The starting design is a 94-residue minibinder that lays one strand along a strand of its target, a serine protease from Bacilli, with two helices pressing in nearby. All structures and binding effects described here come from computation, not experiment.

Target sequence: MDHLFINNVDVHKQIHSIKKEIRNLQEKMNHLEEQLSYLQQNCQHVFNETDLMRRCVKCHYTESLYY

Starting binder sequence: SNMKNLSEAELGAEAAAAAIAREEGYSPDDVANTIPKRDKNGNIKVIVIFKDGEVYPMTVPADHLKKWLEKVLEKVDMLSEELKEAIRKYLAAS

The predicted pose of the binder on its target:
Amino acid sequence: MDHLFINNVDVHKQIHSIKKEIRNLQEKMNHLEEQLSYLQQNCQHVFNETDLMRRCVKCHYTESLYY
Amino acid sequence: SNMKNLSEAELGAEAAAAAIAREEGYSPDDVANTIPKRDKNGNIKVIVIFKDGEVYPMTVPADHLKKWLEKVLEKVDMLSEELKEAIRKYLAAS
């Protein structure tokens, strides 16, 4: 059995597995972002304001300030 | 990286990372990643991740972006020259 072909198949399988895991992590990240957005939309915000942004001290919703 | 070809969302995200770093006491080198998105209303939703694992989601409304970028140029002294140039080009073109 040619070890070069086995090594190429092993690398191909490793790359495929890594790509699949990256996709799974991206899907989990999207879910967490939706969860965070939901919590922030339902928060009665209490903002701490600086010259460039304001941040809710409860849910950490952060928004740029332009004034 | 190529700052000359940043989309509006990518530019807003890079500016947000610098602004958050200034406000929270990080250096620019502490930024691990920035993840820009646009919502359906055109607002920039960015996630800034620092190397210590802290995560800062931030919203930059689309109608604020130009004026806010002007403030970032004025107030944030830790901007890279590449980012300053990208912001100035964006402001000059709009």

In the binder's third strand, T59 pairs through backbone hydrogen bonds with target T62 and S64. The binder's first helix covers target T50 to M53 and reaches R55, while its second lies against target L52 and Y66. Its first two strands meet a target helix around M29 and E33. Each candidate is made from, and compared with, the best binder so far, called the parent.

The first candidate changes G to A at position 12, a first-helix site without stable target contact. It is a better predicted binder and becomes the parent. Alanine makes no lasting contact either, although binder H64 gains a hydrogen bond to the backbone of target S64. Replacing a flexible glycine may steady the helix.

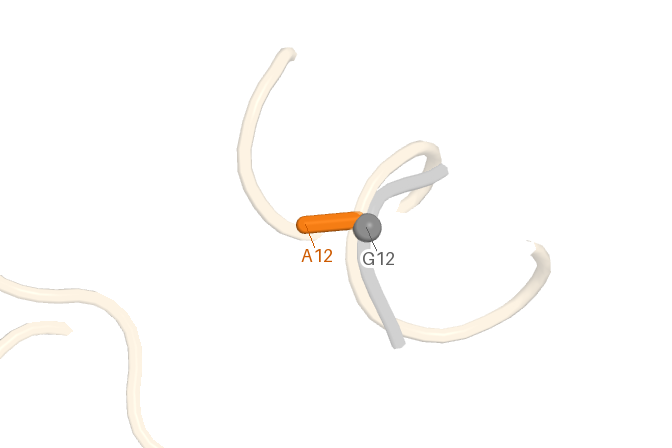
G to A at position 12, with the old side chain gray and the new orange; target residues, blue in close-ups, are too distant to appear. Each close-up shows one of several predicted models, with close polar atoms joined by dashes; the text counts only contacts that most of the models share.

E to L at position 23 replaces a first-helix glutamate that rests on target T50 and M53, near the like-charged D51. Computed binding goes down. Leucine keeps both contacts, but binder K71 stops packing against target D51. Any relief of repulsion apparently fails to repay the loss of glutamate.

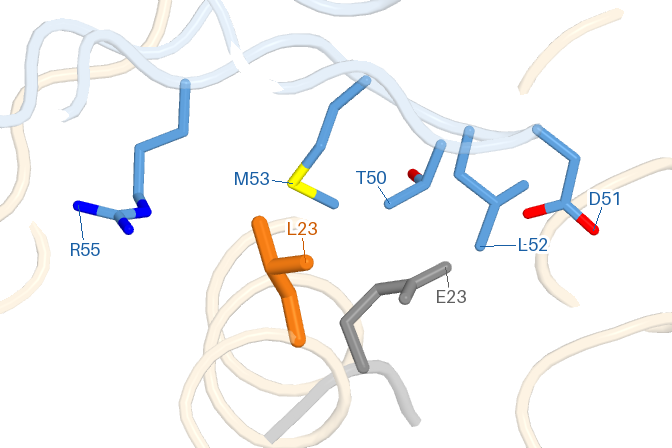
E to L at position 23, beside target T50, D51 and M53.

In the same helix, A to I at position 19 enlarges a residue that only grazes target L52 and M53. The predicted effect is strongly negative. Isoleucine packs against both, but binder E24 loses its salt bridge to target R55, and binder H64 and W68 also lose contacts. The added bulk may wedge the surfaces apart.

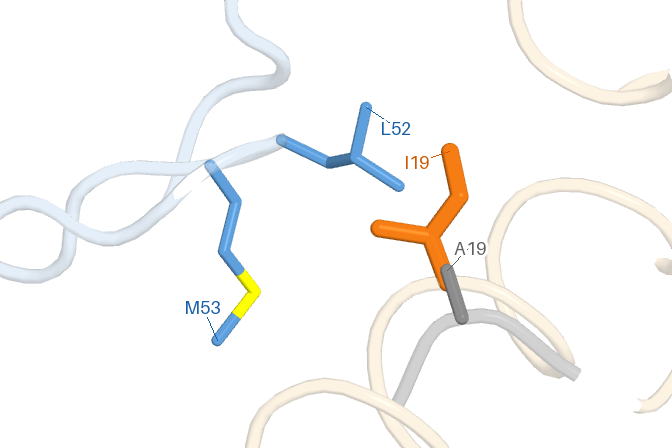
A to I at position 19, with target L52 and M53.

The next candidate pairs T to Y at position 59 with V to Q at position 60, third-strand residues lying on target Y61 and S64, respectively. Computed binding is essentially unchanged, so the parent stays. Tyrosine preserves the strand pairing and reaches target E63, while glutamine largely withdraws from S64. Gains and losses may cancel.

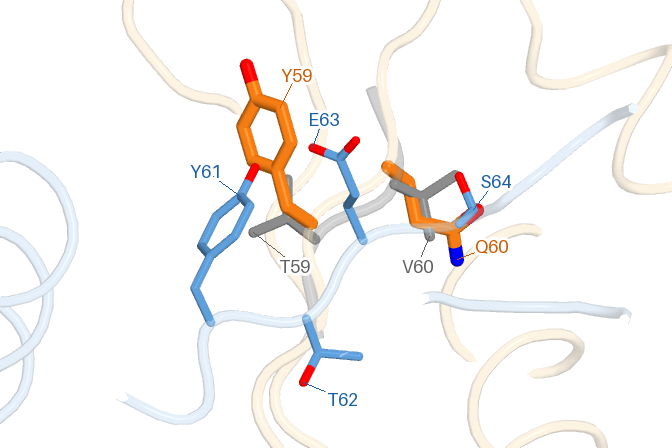
T to Y at position 59 and V to Q at position 60, along target Y61 to S64.

M to Q at position 58 alters a third-strand residue nestled against target M53, T62 and S64. This candidate is inferior by the score. Glutamine keeps T62 and hydrogen-bonds to S64 but gives up M53, suggesting that nonpolar packing is worth more here than a new polar bond.

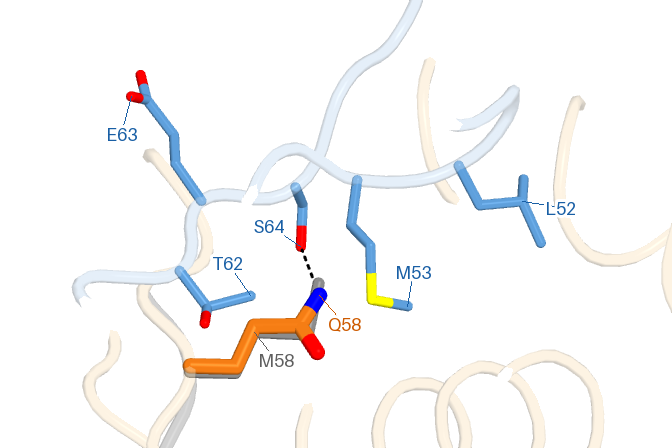
M to Q at position 58, among target M53, T62 and S64.

In the first strand, I to F at position 35 changes the residue touching target M29. Computed binding goes up, and the substitution is carried forward. Phenylalanine still meets M29, now joined by binder I47, and binder K45 gains a hydrogen bond to target S37. The ring may seat the sheet better against the target helix.

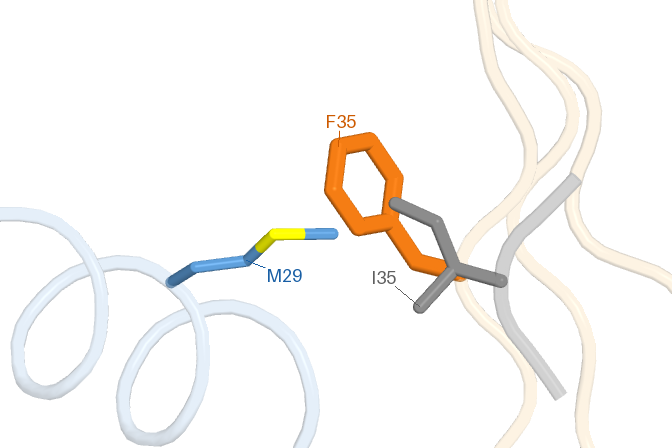
I to F at position 35, next to target M29.

I to R at position 20 puts a charge where the first helix leans on target M53. The predicted effect is neutral, and isoleucine is retained. Arginine only skims target M53 and T62, and binder E24 loses its salt bridge. The contacts do not explain why this costs so little.

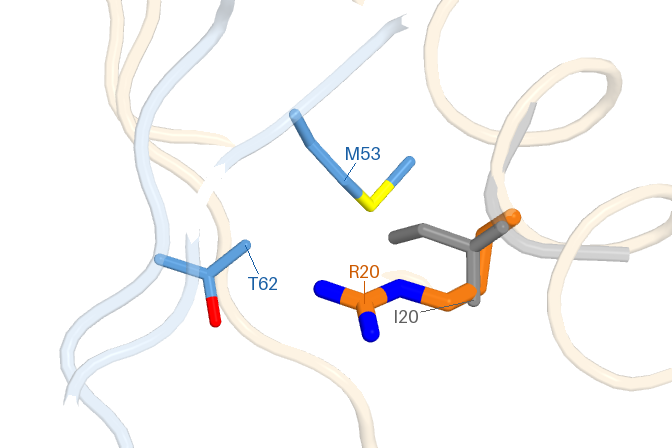
I to R at position 20, near target M53 and T62.

Nearby, R to H at position 22 replaces an arginine that forms a salt bridge with target D51 and rests on L52. The candidate is level by the score and is not kept. Histidine merely brushes L52, but binder K75 takes up a salt bridge with target D51, perhaps compensating.

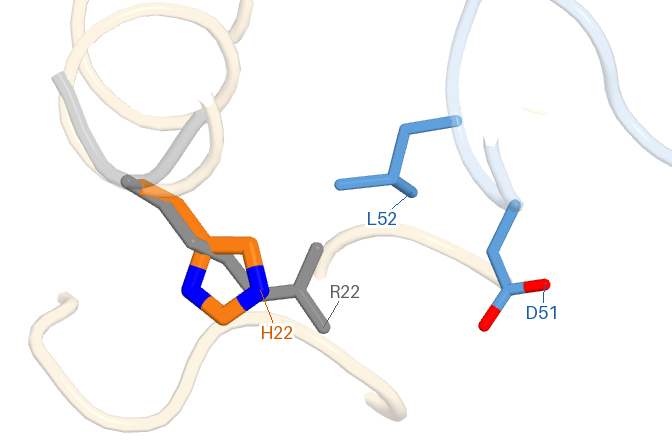
R to H at position 22, with target D51 and L52.

I to N at position 47 comes together with K to N at position 75. The second-strand isoleucine contacts target M29 and E33, and the second-helix lysine contacts target L52. The result is a poorer predicted binder. N47 hydrogen-bonds to target E33, but both it and binder F35 lose target M29, while N75 scarcely reaches target D51. Lost packing is a plausible cause, though neither substitution can be singled out.

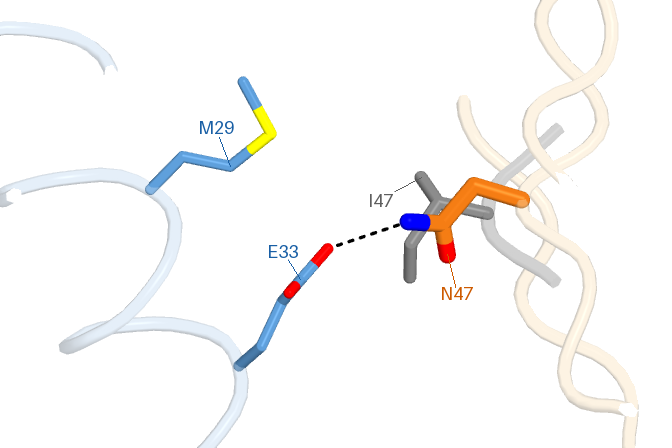
I to N at position 47, facing target M29 and E33.

Another pair combines M to N at position 58, which lies on target M53, T62 and S64, with V to T at position 76, a loop residue just touching target L52. Computed binding goes down sharply. The complex cannot be modelled reliably, so new contacts are unknown. A polar residue at 58 may again be costly, but its effect is not isolated.

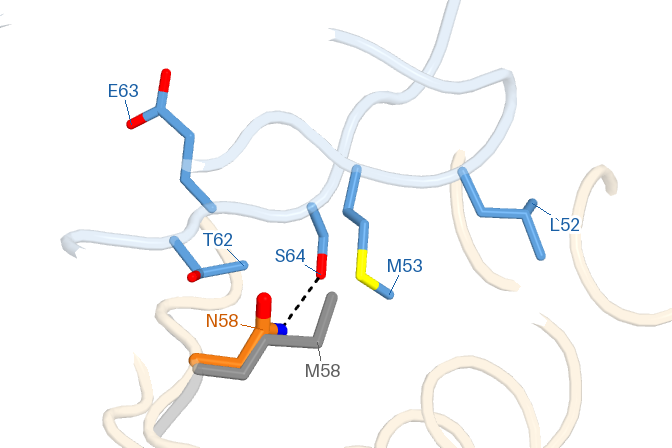
M to N at position 58, with target M53, T62 and S64.

P to M at position 57 exchanges the third-strand proline that sits against target L36. The candidate is far inferior by the score. Methionine still touches L36, but binder E24 loses its salt bridge and binder H64 loses contacts with target E63 and S64. Proline's rigidity may hold this strand in a shape that serves the wider interface.

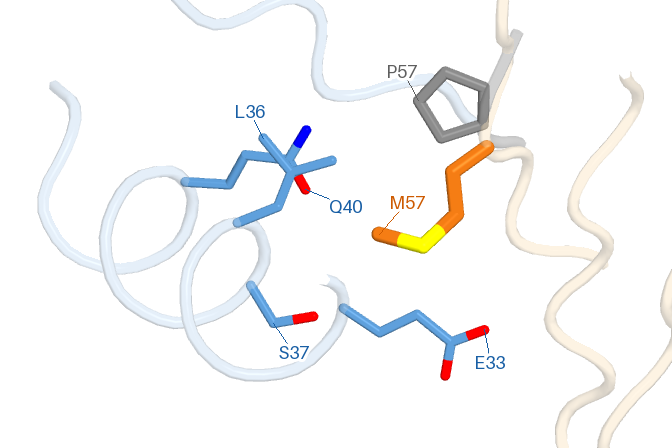
P to M at position 57, near target L36 and Q40.

In the second helix, H to L at position 64 replaces a histidine that touches target E63 and Y66 and hydrogen-bonds to S64. The predicted effect is negative. Leucine retains only Y66, and its inability to form side-chain hydrogen bonds is a likely reason for the decline.

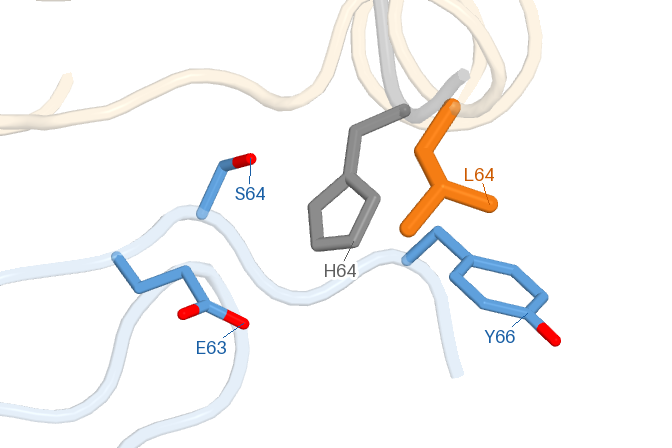
H to L at position 64, with target E63, S64 and Y66.

K to Y at position 37 changes a first-strand lysine that forms a salt bridge with target E33. This is a poorer predicted binder. Tyrosine lies against E33 without complementing its charge, which probably makes it the less suitable partner.

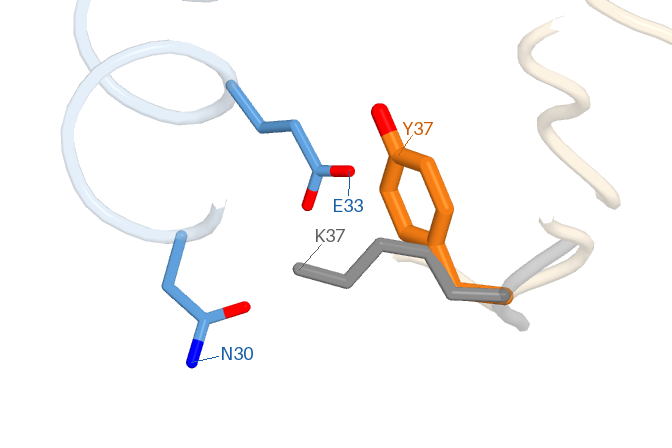
K to Y at position 37, opposite target N30 and E33.

E to M at position 23 is tried with T to L at position 59; the glutamate touches target T50 and M53, and the threonine target Y61. The predicted effect is large and negative. Methionine adds target R55 and leucine adds target E63, with strand pairing intact, yet binder P61 and H64 both lose E63. Leucine may displace them, although the earlier result at 23 also casts suspicion on removing glutamate.

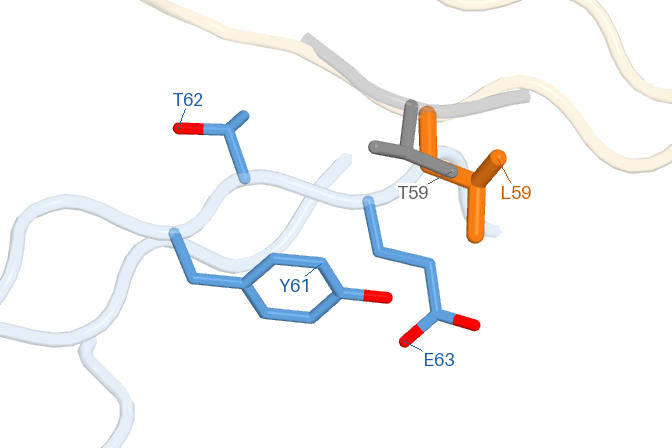
T to L at position 59, beside target Y61, T62 and E63.

A to V at position 15 concerns a first-helix residue with no persistent target contact. Computed binding stays about the same, and the parent stands. Valine also remains clear of the target, presumably explaining the tolerance.

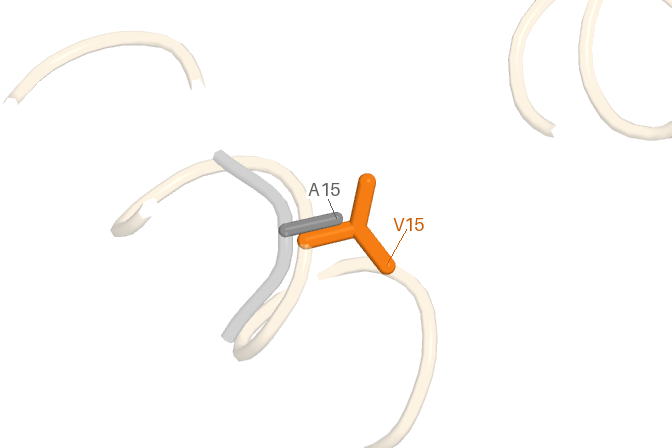
A to V at position 15, with no target residue near enough to draw.

R to Y at position 22 is combined with M to F at position 58. The arginine engages target D51 and L52, and the methionine target M53, T62 and S64. This candidate is superior by the score, and both substitutions enter the parent. Tyrosine rests on L52 without the salt bridge, while phenylalanine keeps methionine's partners and adds target E63. Aromatic rings may cover these surfaces more fully, but the credit cannot be divided.

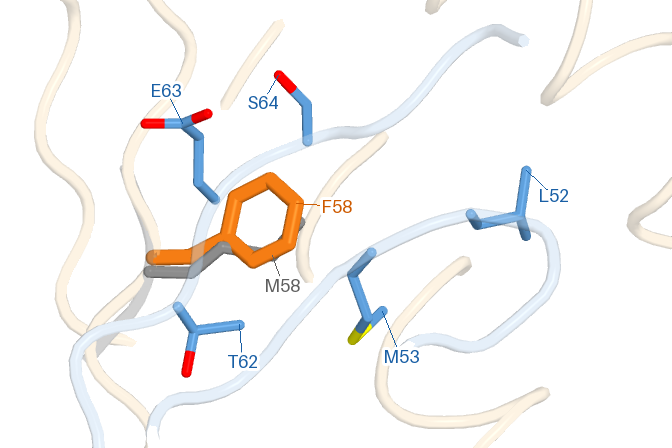
M to F at position 58, among target M53 and T62 to S64.

I to L at position 47 moves the branch point of a side chain touching target M29 and E33. The predicted effect is negligible, and isoleucine stays. Leucine keeps E33 but leaves M29, so that particular contact appears dispensable.

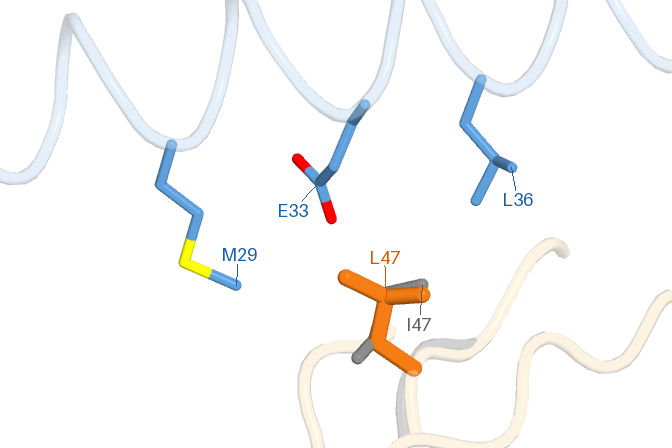
I to L at position 47, with target M29, E33 and L36.

The same I to L at position 47 is then joined by K to A at position 71. This second-helix lysine hydrogen-bonds to the backbones of target D51 and Y67 and lies along D51, L52 and Y66. Computed binding goes down. Leucine again keeps E33, while alanine touches only Y67. Since leucine alone is neutral, losing the lysine's reach and hydrogen bonds is the likely cause.

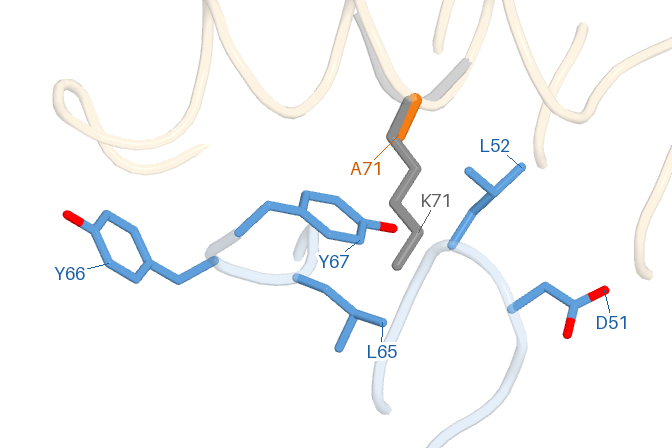
K to A at position 71, near target D51, L52, Y66 and Y67.

E to F at position 23 replaces a glutamate that, in this parent, hydrogen-bonds to target T50 besides touching T50 and M53. It gives a much poorer predicted binder. Phenylalanine keeps only the packing against T50, and binder Y22, T59 and P61 lose contacts, suggesting that the ring disturbs how the binder sits.

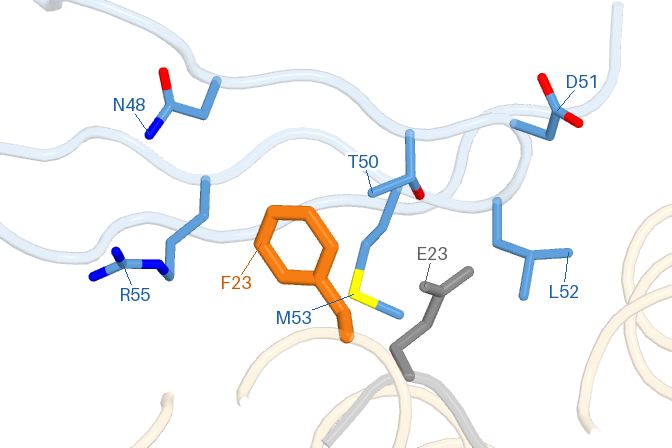
E to F at position 23, beside target T50, L52 and M53.

The best design overall carries G to A at position 12, R to Y at position 22, I to F at position 35 and M to F at position 58. It is a far better predicted binder than the starting design, and its interface is modelled with confidence.

Final binder sequence: SNMKNLSEAELAAEAAAAAIAYEEGYSPDDVANTFPKRDKNGNIKVIVIFKDGEVYPFTVPADHLKKWLEKVLEKVDMLSEELKEAIRKYLAAS

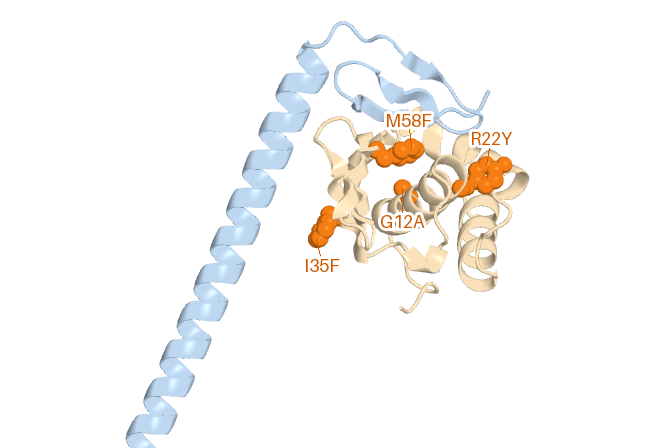
The whole final complex, with the target pale blue, the binder pale orange and the substituted side chains as orange spheres.

The predictions favor a binder that pairs its backbone at position 59 with target T62 and S64 and places a large nonpolar side chain at 58, against target M53. They favor phenylalanine at 35 over target M29, accept isoleucine or leucine at 47, and prefer proline to methionine at 57 and alanine to glycine at 12. Position 22 can do without its salt bridge, and tyrosine there accompanies F58 well.

Around this packing, the predictions favor keeping specific polar residues: binder K37 opposite target E33, binder H64 bonded to target S64, binder K71 spanning the backbones of target D51 and Y67, and binder E23 beside target T50, despite the nearby like charge. They argue against hydrophobic replacements at these sites, polar amides at 58 and bulk at 19, even when the new side chain makes contacts of its own.